Nanobody design against the ribonuclease P protein component

The target is the ribonuclease P protein component from Pseudomonadota: MQRLTKHQRIRTRPEYGRVFNQSKKIHSPHFTLLVHWTMQDQPARLGLIISKKAAPKAVDRNRIKRLVRESFRRQKSLKAADYVVVAKPSVKQLTNQQVLTCLQHLWQRI

The starting nanobody, numbered sequentially along its chain, is: QVKLEESGGGLVQAGGSLRLSCAASGSISSIFFMGWFRQAPGKEREFVADIIIDDGSIYYADSVKGRFTIYRDNYKNTVYLQMNSLKPEDTAVYYCNALDLDTIRQYWGQGTQVTVSS

Backbone model:
């Protein structure tokens, strides 16, 4: 599984704050996607918020993180933006394939 | 909603110490980050420190690392910023900040002035 480069990640607390302050919010049963549009010459970047409330076990949080990163990496035509994926508590009951399917539908609604 | 109330600011000589407090009230069960930003006159608001409420992970801006300590009181929903070895460059209005996952919003306190004289 290939990892995201540093240029594909939201890396600092202020960057997360800007996304929360000003973003398009796309709600779904298992995730909320925040989209903060950036300059068109910038890469699309991913941030993740998976609380213990959403996934109490560390192994489950890591599983969801990997699936979100994989799903993001598969998107070849995302516009330049900072994307934050917030997991909801219902995500812990999903299989890997269900998570990937939910995320695919979420990306299509941008 | 979330209400944040800062206290503890004031005037102090360089090399001195202050402790800021931020009390959170209201619908606080989904707060994920709590922490501090600051804004000097004519400058943009900048990050200082925060805590992830879930696991207690702490993050500092490079400019304050080693001098400032953030910690929380679990019983009072209060976050503190212990500021030691203060410099004139630390002069700013300090704002408490919380990020809430239910509303998907940041909340800010009113700010408390910290003035460090040389």

All structures here are predicted, and every change in binding is a computer model's assessment of them, not a measurement.

Design 1 makes the mutation p.Phe32Val in CDR1 of the starting nanobody, which has no reliably modelled binding mode and so no known contacts for Phe32. Predicted affinity decreases. The valine variant also lacks a settled position on the target, so contacts cannot explain the difference. The starting sequence remains the current lead.

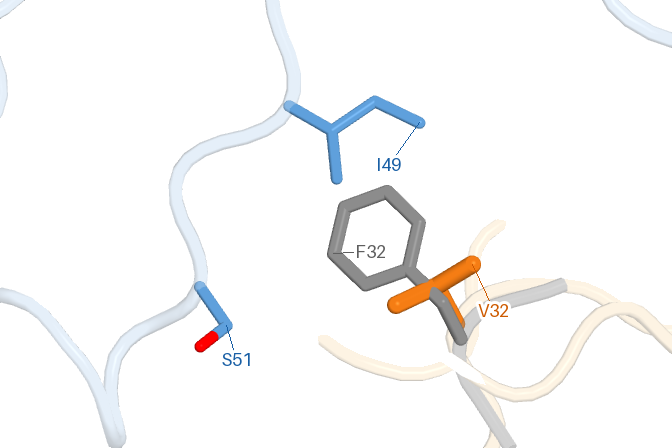
The p.Phe32Val site with target Ile49 and Ser51, showing the old side chain in gray, the new one in orange and target residues in blue. Throughout, dashed lines are the polar contacts of just the one model drawn; the discussion ignores those that don't recur across predictions.

Design 2 combines p.Ile104Tyr and p.Arg105Leu in CDR3, where neither original residue can yet be assigned a partner. The pair decreases predicted affinity. Placement on the target is still uncertain, and the effects of the larger ring and the lost charge cannot be separated. Neither mutation is kept.

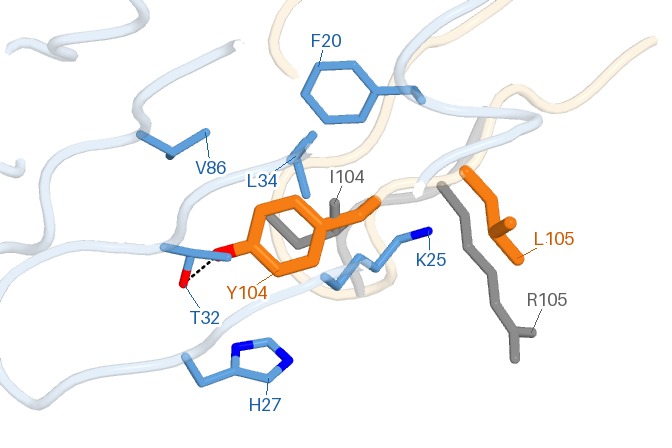
Mutations p.Ile104Tyr and p.Arg105Leu with target Phe20, Lys25, His27, Thr32, Leu34 and Val86.

Design 3 applies p.Phe33Asp in CDR1 and p.Gln106Met in CDR3, again replacing residues with no established contacts. Predicted affinity increases greatly, and this becomes the current lead. The nanobody now has a defined binding mode, in which its Asp33 forms a salt bridge with target Arg13 and its Met106 rests against target Gly17, both in a helical region. A charge pair is a plausible anchor, although this design alone cannot show which mutation is responsible.

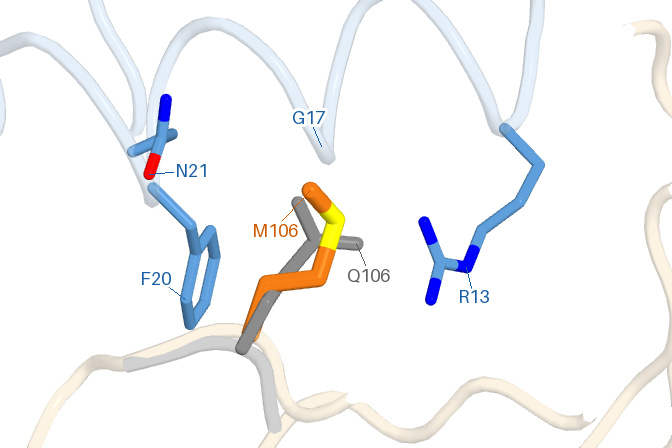
Mutation p.Gln106Met with target Arg13, Gly17, Phe20 and Asn21.

Design 4 introduces p.Ile104Leu. In the current lead, this CDR3 isoleucine lies against target Phe20 and the strand residues Lys25, Leu34 and Val86. The result is a large decrease in predicted affinity. Leucine trades target Leu34 for Thr32. Binder Met106 reaches target Phe20, but binder Leu99 and Leu101 lose target Arg13 and Phe20, respectively. Since leucine and isoleucine are isomers, the patch probably depends on shape, with a shifted branch point enough to disturb the loop.

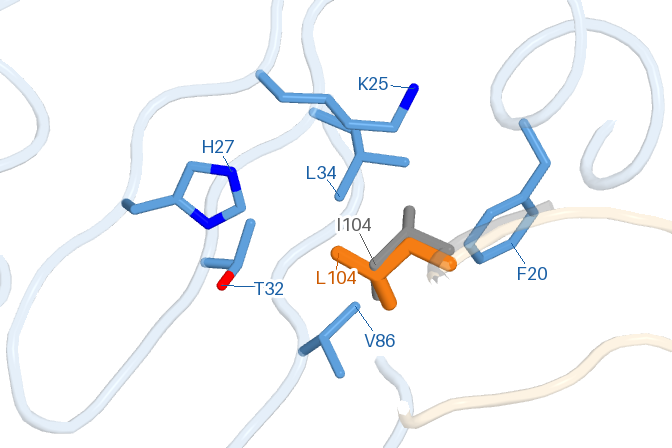
Mutation p.Ile104Leu with target Phe20, Lys25, His27, Thr32, Leu34 and Val86.

In design 5, p.Asp50Gln replaces a CDR2 aspartate that sits against target Arg13. Predicted affinity decreases. Glutamine still touches the arginine, but binder Asn97 and Leu99 no longer do, and binder Ser29 loses its hydrogen bond to target Lys53. New contacts with target Ser51 and Phe20 do not compensate. A short, negatively charged side chain likely suits the arginine's surroundings better, even without a direct salt bridge.

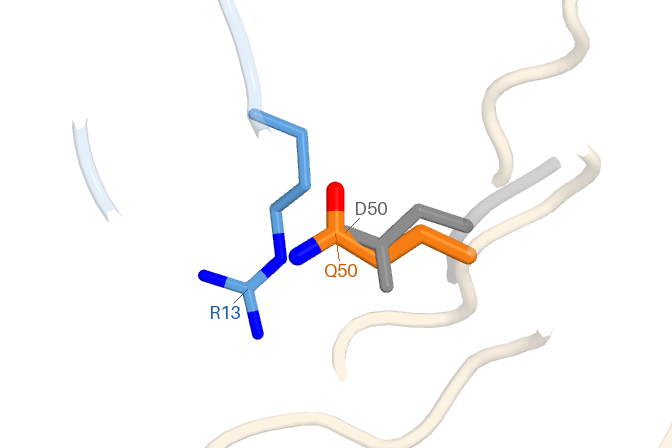
Mutation p.Asp50Gln with target Arg13.

Design 6 tests p.Leu99Trp at a CDR3 leucine that contacts target Arg13 and Phe20. Predicted affinity decreases sharply, and the model can no longer place the nanobody with confidence. The bulky indole may be hard to accommodate between these residues without displacing nearby interactions.

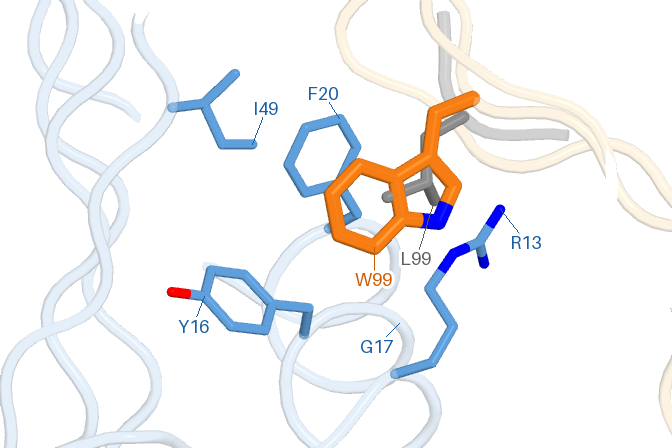
Mutation p.Leu99Trp with target Arg13, Tyr16, Gly17, Phe20 and Ile49.

Design 7 pairs p.Asp33Ser with p.Asp54Tyr. Binder Asp33 supplies the salt bridge to target Arg13, while Asp54 in CDR2 lies against the target's loop residue Lys52 and hydrogen bonds to its backbone. Together the mutations greatly decrease predicted affinity, leaving no dependable binding mode. Removing acidic groups that face basic residues is a likely cause, but the loss cannot be assigned to either site.

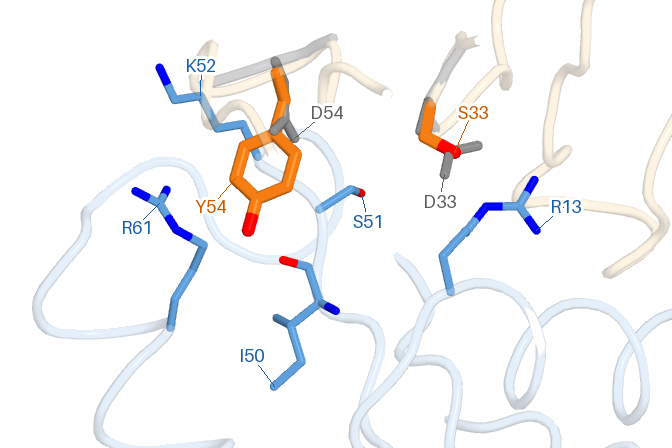
Mutations p.Asp54Tyr and p.Asp33Ser, overlaid on the earlier design's pose, with target Arg13, Ile50, Ser51, Lys52 and Arg61.

Design 8 makes p.Asn97Asp at the base of CDR3, where the asparagine hydrogen bonds to target Arg13. A large decrease in predicted affinity follows, and the complex becomes uncertain. An acid might seem a natural partner for arginine, but binder Asp33 and Asp50 already adjoin it. Further negative charge may be unfavorable there, or the amide's ability to donate hydrogen bonds may matter.

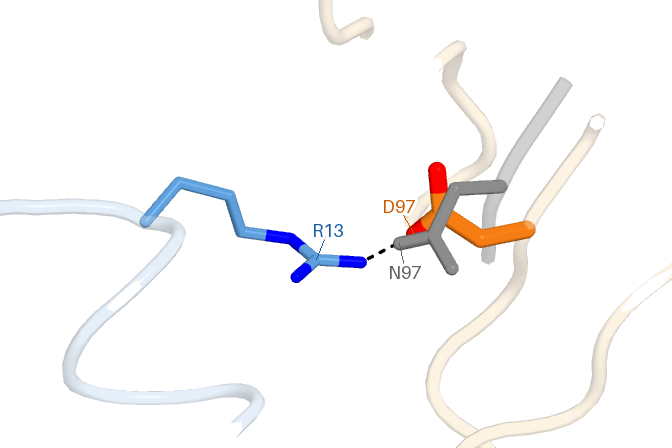
Mutation p.Asn97Asp with target Arg13.

Design 9 replaces the same hydrogen-bonding asparagine through p.Asn97Thr. Here too, predicted affinity decreases steeply. Threonine makes no consistent contact with the target, and binder Leu99 loses touch with target Arg13. Taken with the aspartate result, this suggests that the position needs both the reach and the neutral amide of asparagine.

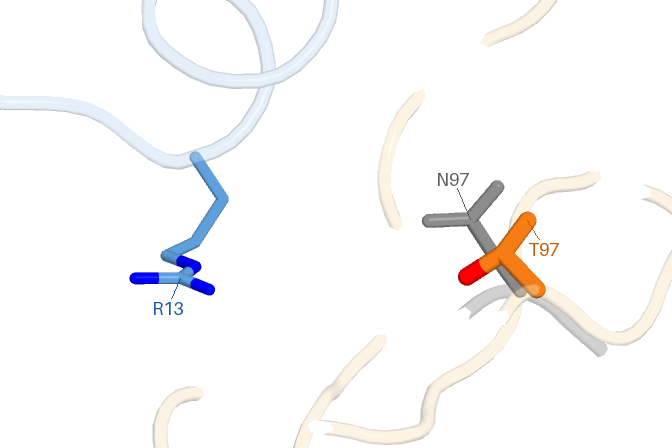
Mutation p.Asn97Thr with target Arg13.

Design 10 carries p.Phe32Leu and p.Ile104Met. In the current lead, Phe32 rests on target Ile49, and Ile104 covers target Phe20, Lys25, Leu34 and Val86. Predicted affinity decreases by a wide margin, with no reliable arrangement of the complex. Both replacements are hydrophobic, so lost shape complementarity is a reasonable explanation, though their separate contributions are unknown.

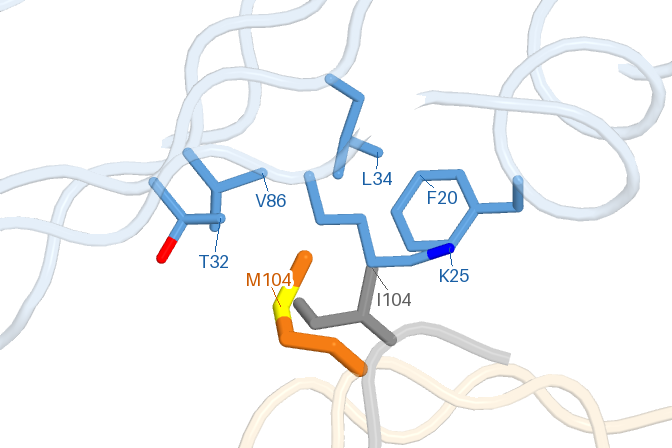
Mutation p.Ile104Met with target Phe20, Lys25, Thr32, Leu34 and Val86.

Design 11 brings p.Ser29Ile to CDR1, where the serine's link to target Lys53 is a backbone hydrogen bond. The mutation strongly decreases predicted affinity, and the binding mode is no longer well defined. A backbone bond depends on local conformation, so the larger, branched side chain may act by reshaping or crowding the loop.

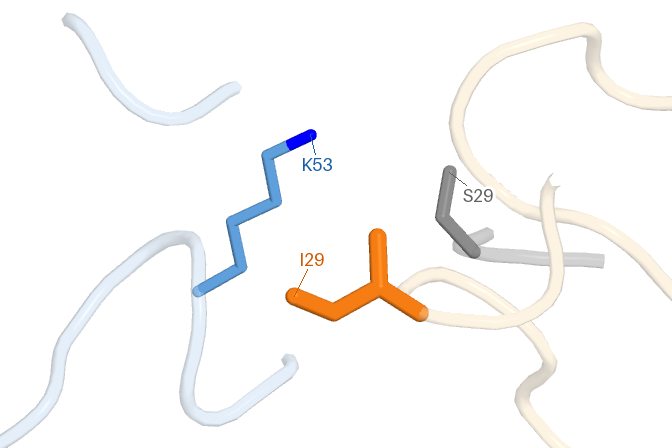
Mutation p.Ser29Ile with target Lys53.

In design 12, p.Asp33Tyr replaces the salt bridge partner of target Arg13. Predicted affinity decreases. Tyrosine finds no lasting target contact. Binder Asn97 and Leu99 let go of target Arg13, and binder Leu101 leaves target Phe20. Meanwhile, binder Ser30, Tyr59 and Met106 pick up target Lys53, Arg13 and Phe20, respectively. The interface appears to rearrange without making up for the missing charge pair.

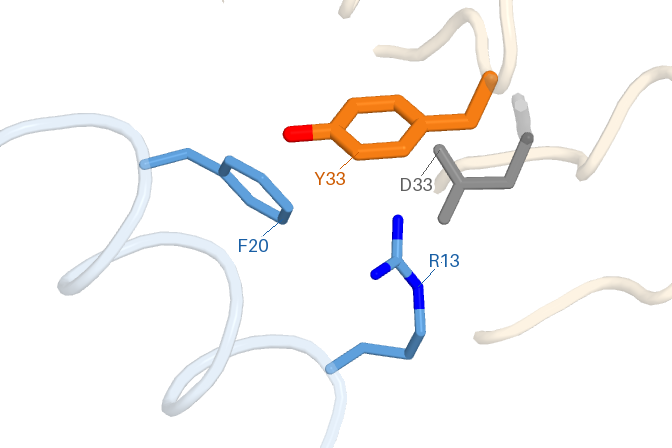
Mutation p.Asp33Tyr with target Arg13 and Phe20.

Design 13 applies p.Met106Gln, returning the CDR3 residue that lies against target Gly17 to its starting identity. Predicted affinity increases markedly, making this the current lead. Glutamine keeps that contact and adds hydrogen bonds to target Arg13 and the Gly17 backbone. Its amide probably satisfies polar groups that methionine could only cover. This design differs from the start only by p.Phe33Asp, which identifies that mutation as the source of the predicted gain in design 3.

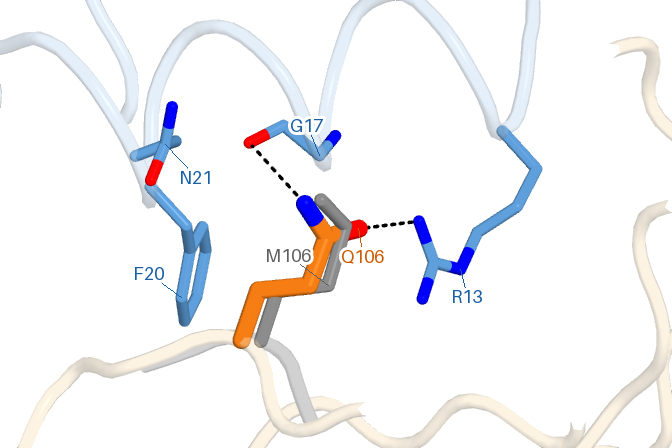
Mutation p.Met106Gln with target Arg13, Gly17, Phe20 and Asn21.

Design 14 introduces p.Asp33Met into the current lead, where the aspartate both presses against target Arg13 and forms a salt bridge with it. The decrease in predicted affinity is large, and no convincing binding mode remains. Methionine cannot pair with the arginine's charge, which likely deprives the interface of its anchor.

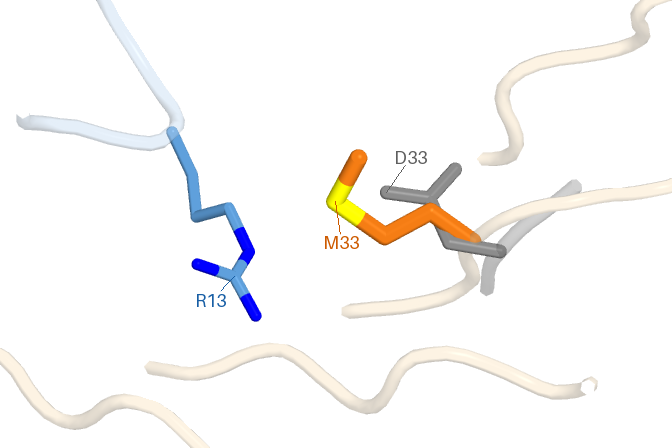
Mutation p.Asp33Met with target Arg13.

Design 15 makes p.Asp55Gly at a CDR2 residue that only grazes target Lys52. Predicted affinity is essentially unchanged. Glycine has similarly marginal contact, suggesting that this side chain contributes little despite the nearby positive charge. The current lead keeps Asp55.

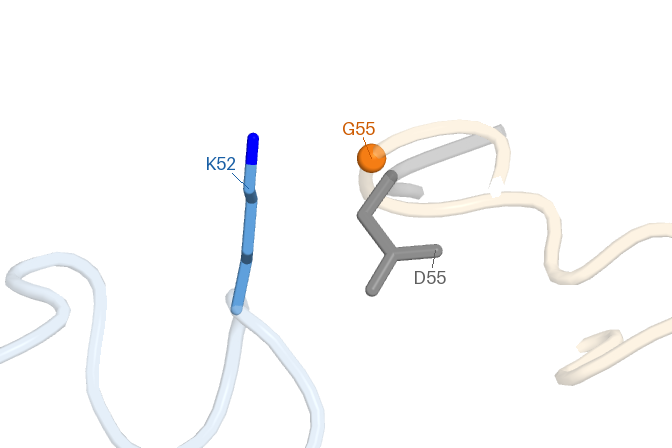
Mutation p.Asp55Gly with target Lys52.

Design 16 uses p.Asp33Asn, exchanging the carboxylate that pairs with target Arg13 for an amide of similar size. This decreases predicted affinity. Asparagine only brushes the arginine, which also comes into contact with binder framework residue Phe37. With shape nearly preserved, charge is the likely missing ingredient, as with tyrosine and methionine. The contacts do not explain why methionine costs the most.

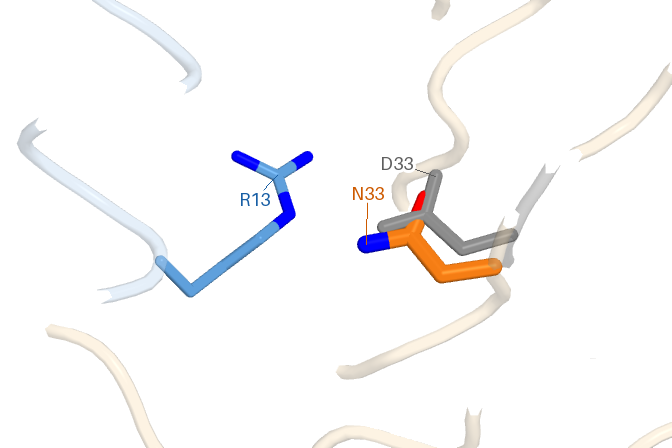
Mutation p.Asp33Asn with target Arg13.

Design 17 combines p.Phe32Trp and p.Leu99Trp, replacing residues that contact target Ile49 and target Arg13 and Phe20, respectively. Predicted affinity decreases substantially. Binder Trp32 adds target Ser51, while Trp99 extends to target Tyr16, Gly17 and Ile49. However, binder Gln106 loses its hydrogen bond to target Arg13 and its packing against Gly17, and binder Phe37 separates from target Pro14. The added bulk seems to displace useful interactions. That fits design 6, although the effect of Trp32 is not isolated.

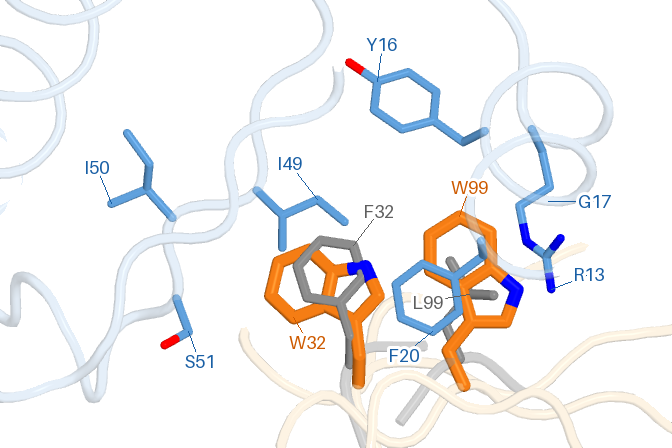
Mutations p.Leu99Trp and p.Phe32Trp with target Arg13, Tyr16, Gly17, Phe20, Ile49, Ile50 and Ser51.

Design 18 makes p.Ser30Gly and p.Phe32Tyr in CDR1, where Ser30 scarcely reaches target Lys53 and Phe32 lies on target Ile49. Predicted affinity increases, and both mutations are kept. Gly30 remains peripheral, while Tyr32 retains target Ile49 and also meets Ser51. The hydroxylated ring may suit this boundary between nonpolar and polar surface, and glycine may relax the loop, but neither mutation is tested alone.

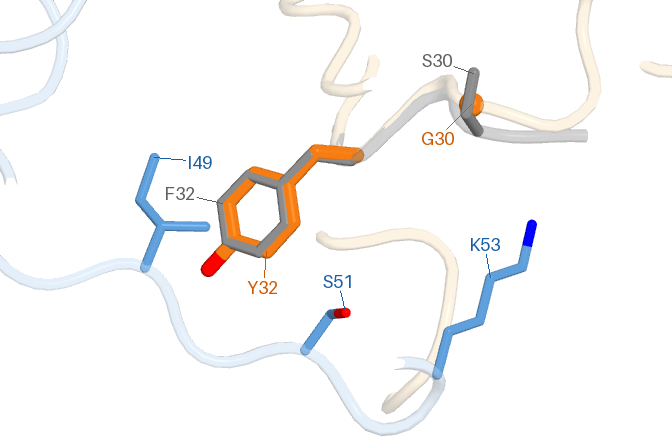
Mutations p.Phe32Tyr and p.Ser30Gly with target Ile49, Ser51 and Lys53.

Design 18 is the best overall, with a confidently modelled interface and far higher predicted affinity than the start. It carries p.Ser30Gly, p.Phe32Tyr and p.Phe33Asp.

Its sequence is: QVKLEESGGGLVQAGGSLRLSCAASGSISGIYDMGWFRQAPGKEREFVADIIIDDGSIYYADSVKGRFTIYRDNYKNTVYLQMNSLKPEDTAVYYCNALDLDTIRQYWGQGTQVTVSS

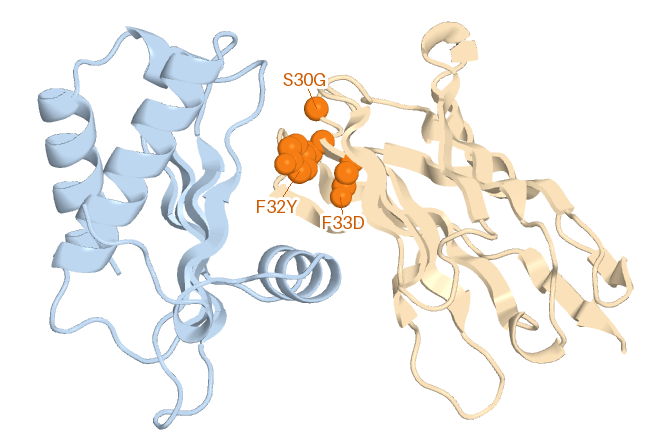
The whole final complex, with the target in pale blue, the binder in pale orange and side chains that differ from the start as orange spheres.

The predictions favor a binder organized around target Arg13. On the binder, that means a carboxylate at position 33, aspartate at 50, and neutral, hydrogen-bonding amides at Asn97 and Gln106. Framework residues Phe37 and Phe47, neither of them varied, cover the neighboring target Pro14.

Around target Phe20 and the adjacent strands, the predictions favor the aliphatic side chains of binder Leu99 and Ile104, accompanied by the untested Leu101. Near target Ile49 through Lys53, they favor an aromatic residue at binder position 32, with Tyr32 and Gly30 the best pairing tried, and a small serine at 29. Binder Asp54 holds target Lys52, whereas position 55 tolerates glycine.

The changes to avoid, according to the model, are removing the charge at binder position 33 or 50, replacing the amide at 97 or 106, adding bulk at 29 or 99, and altering the branching at 104. A larger contact surface is not expected to help if it disrupts the hydrogen bonds and salt bridge around target Arg13.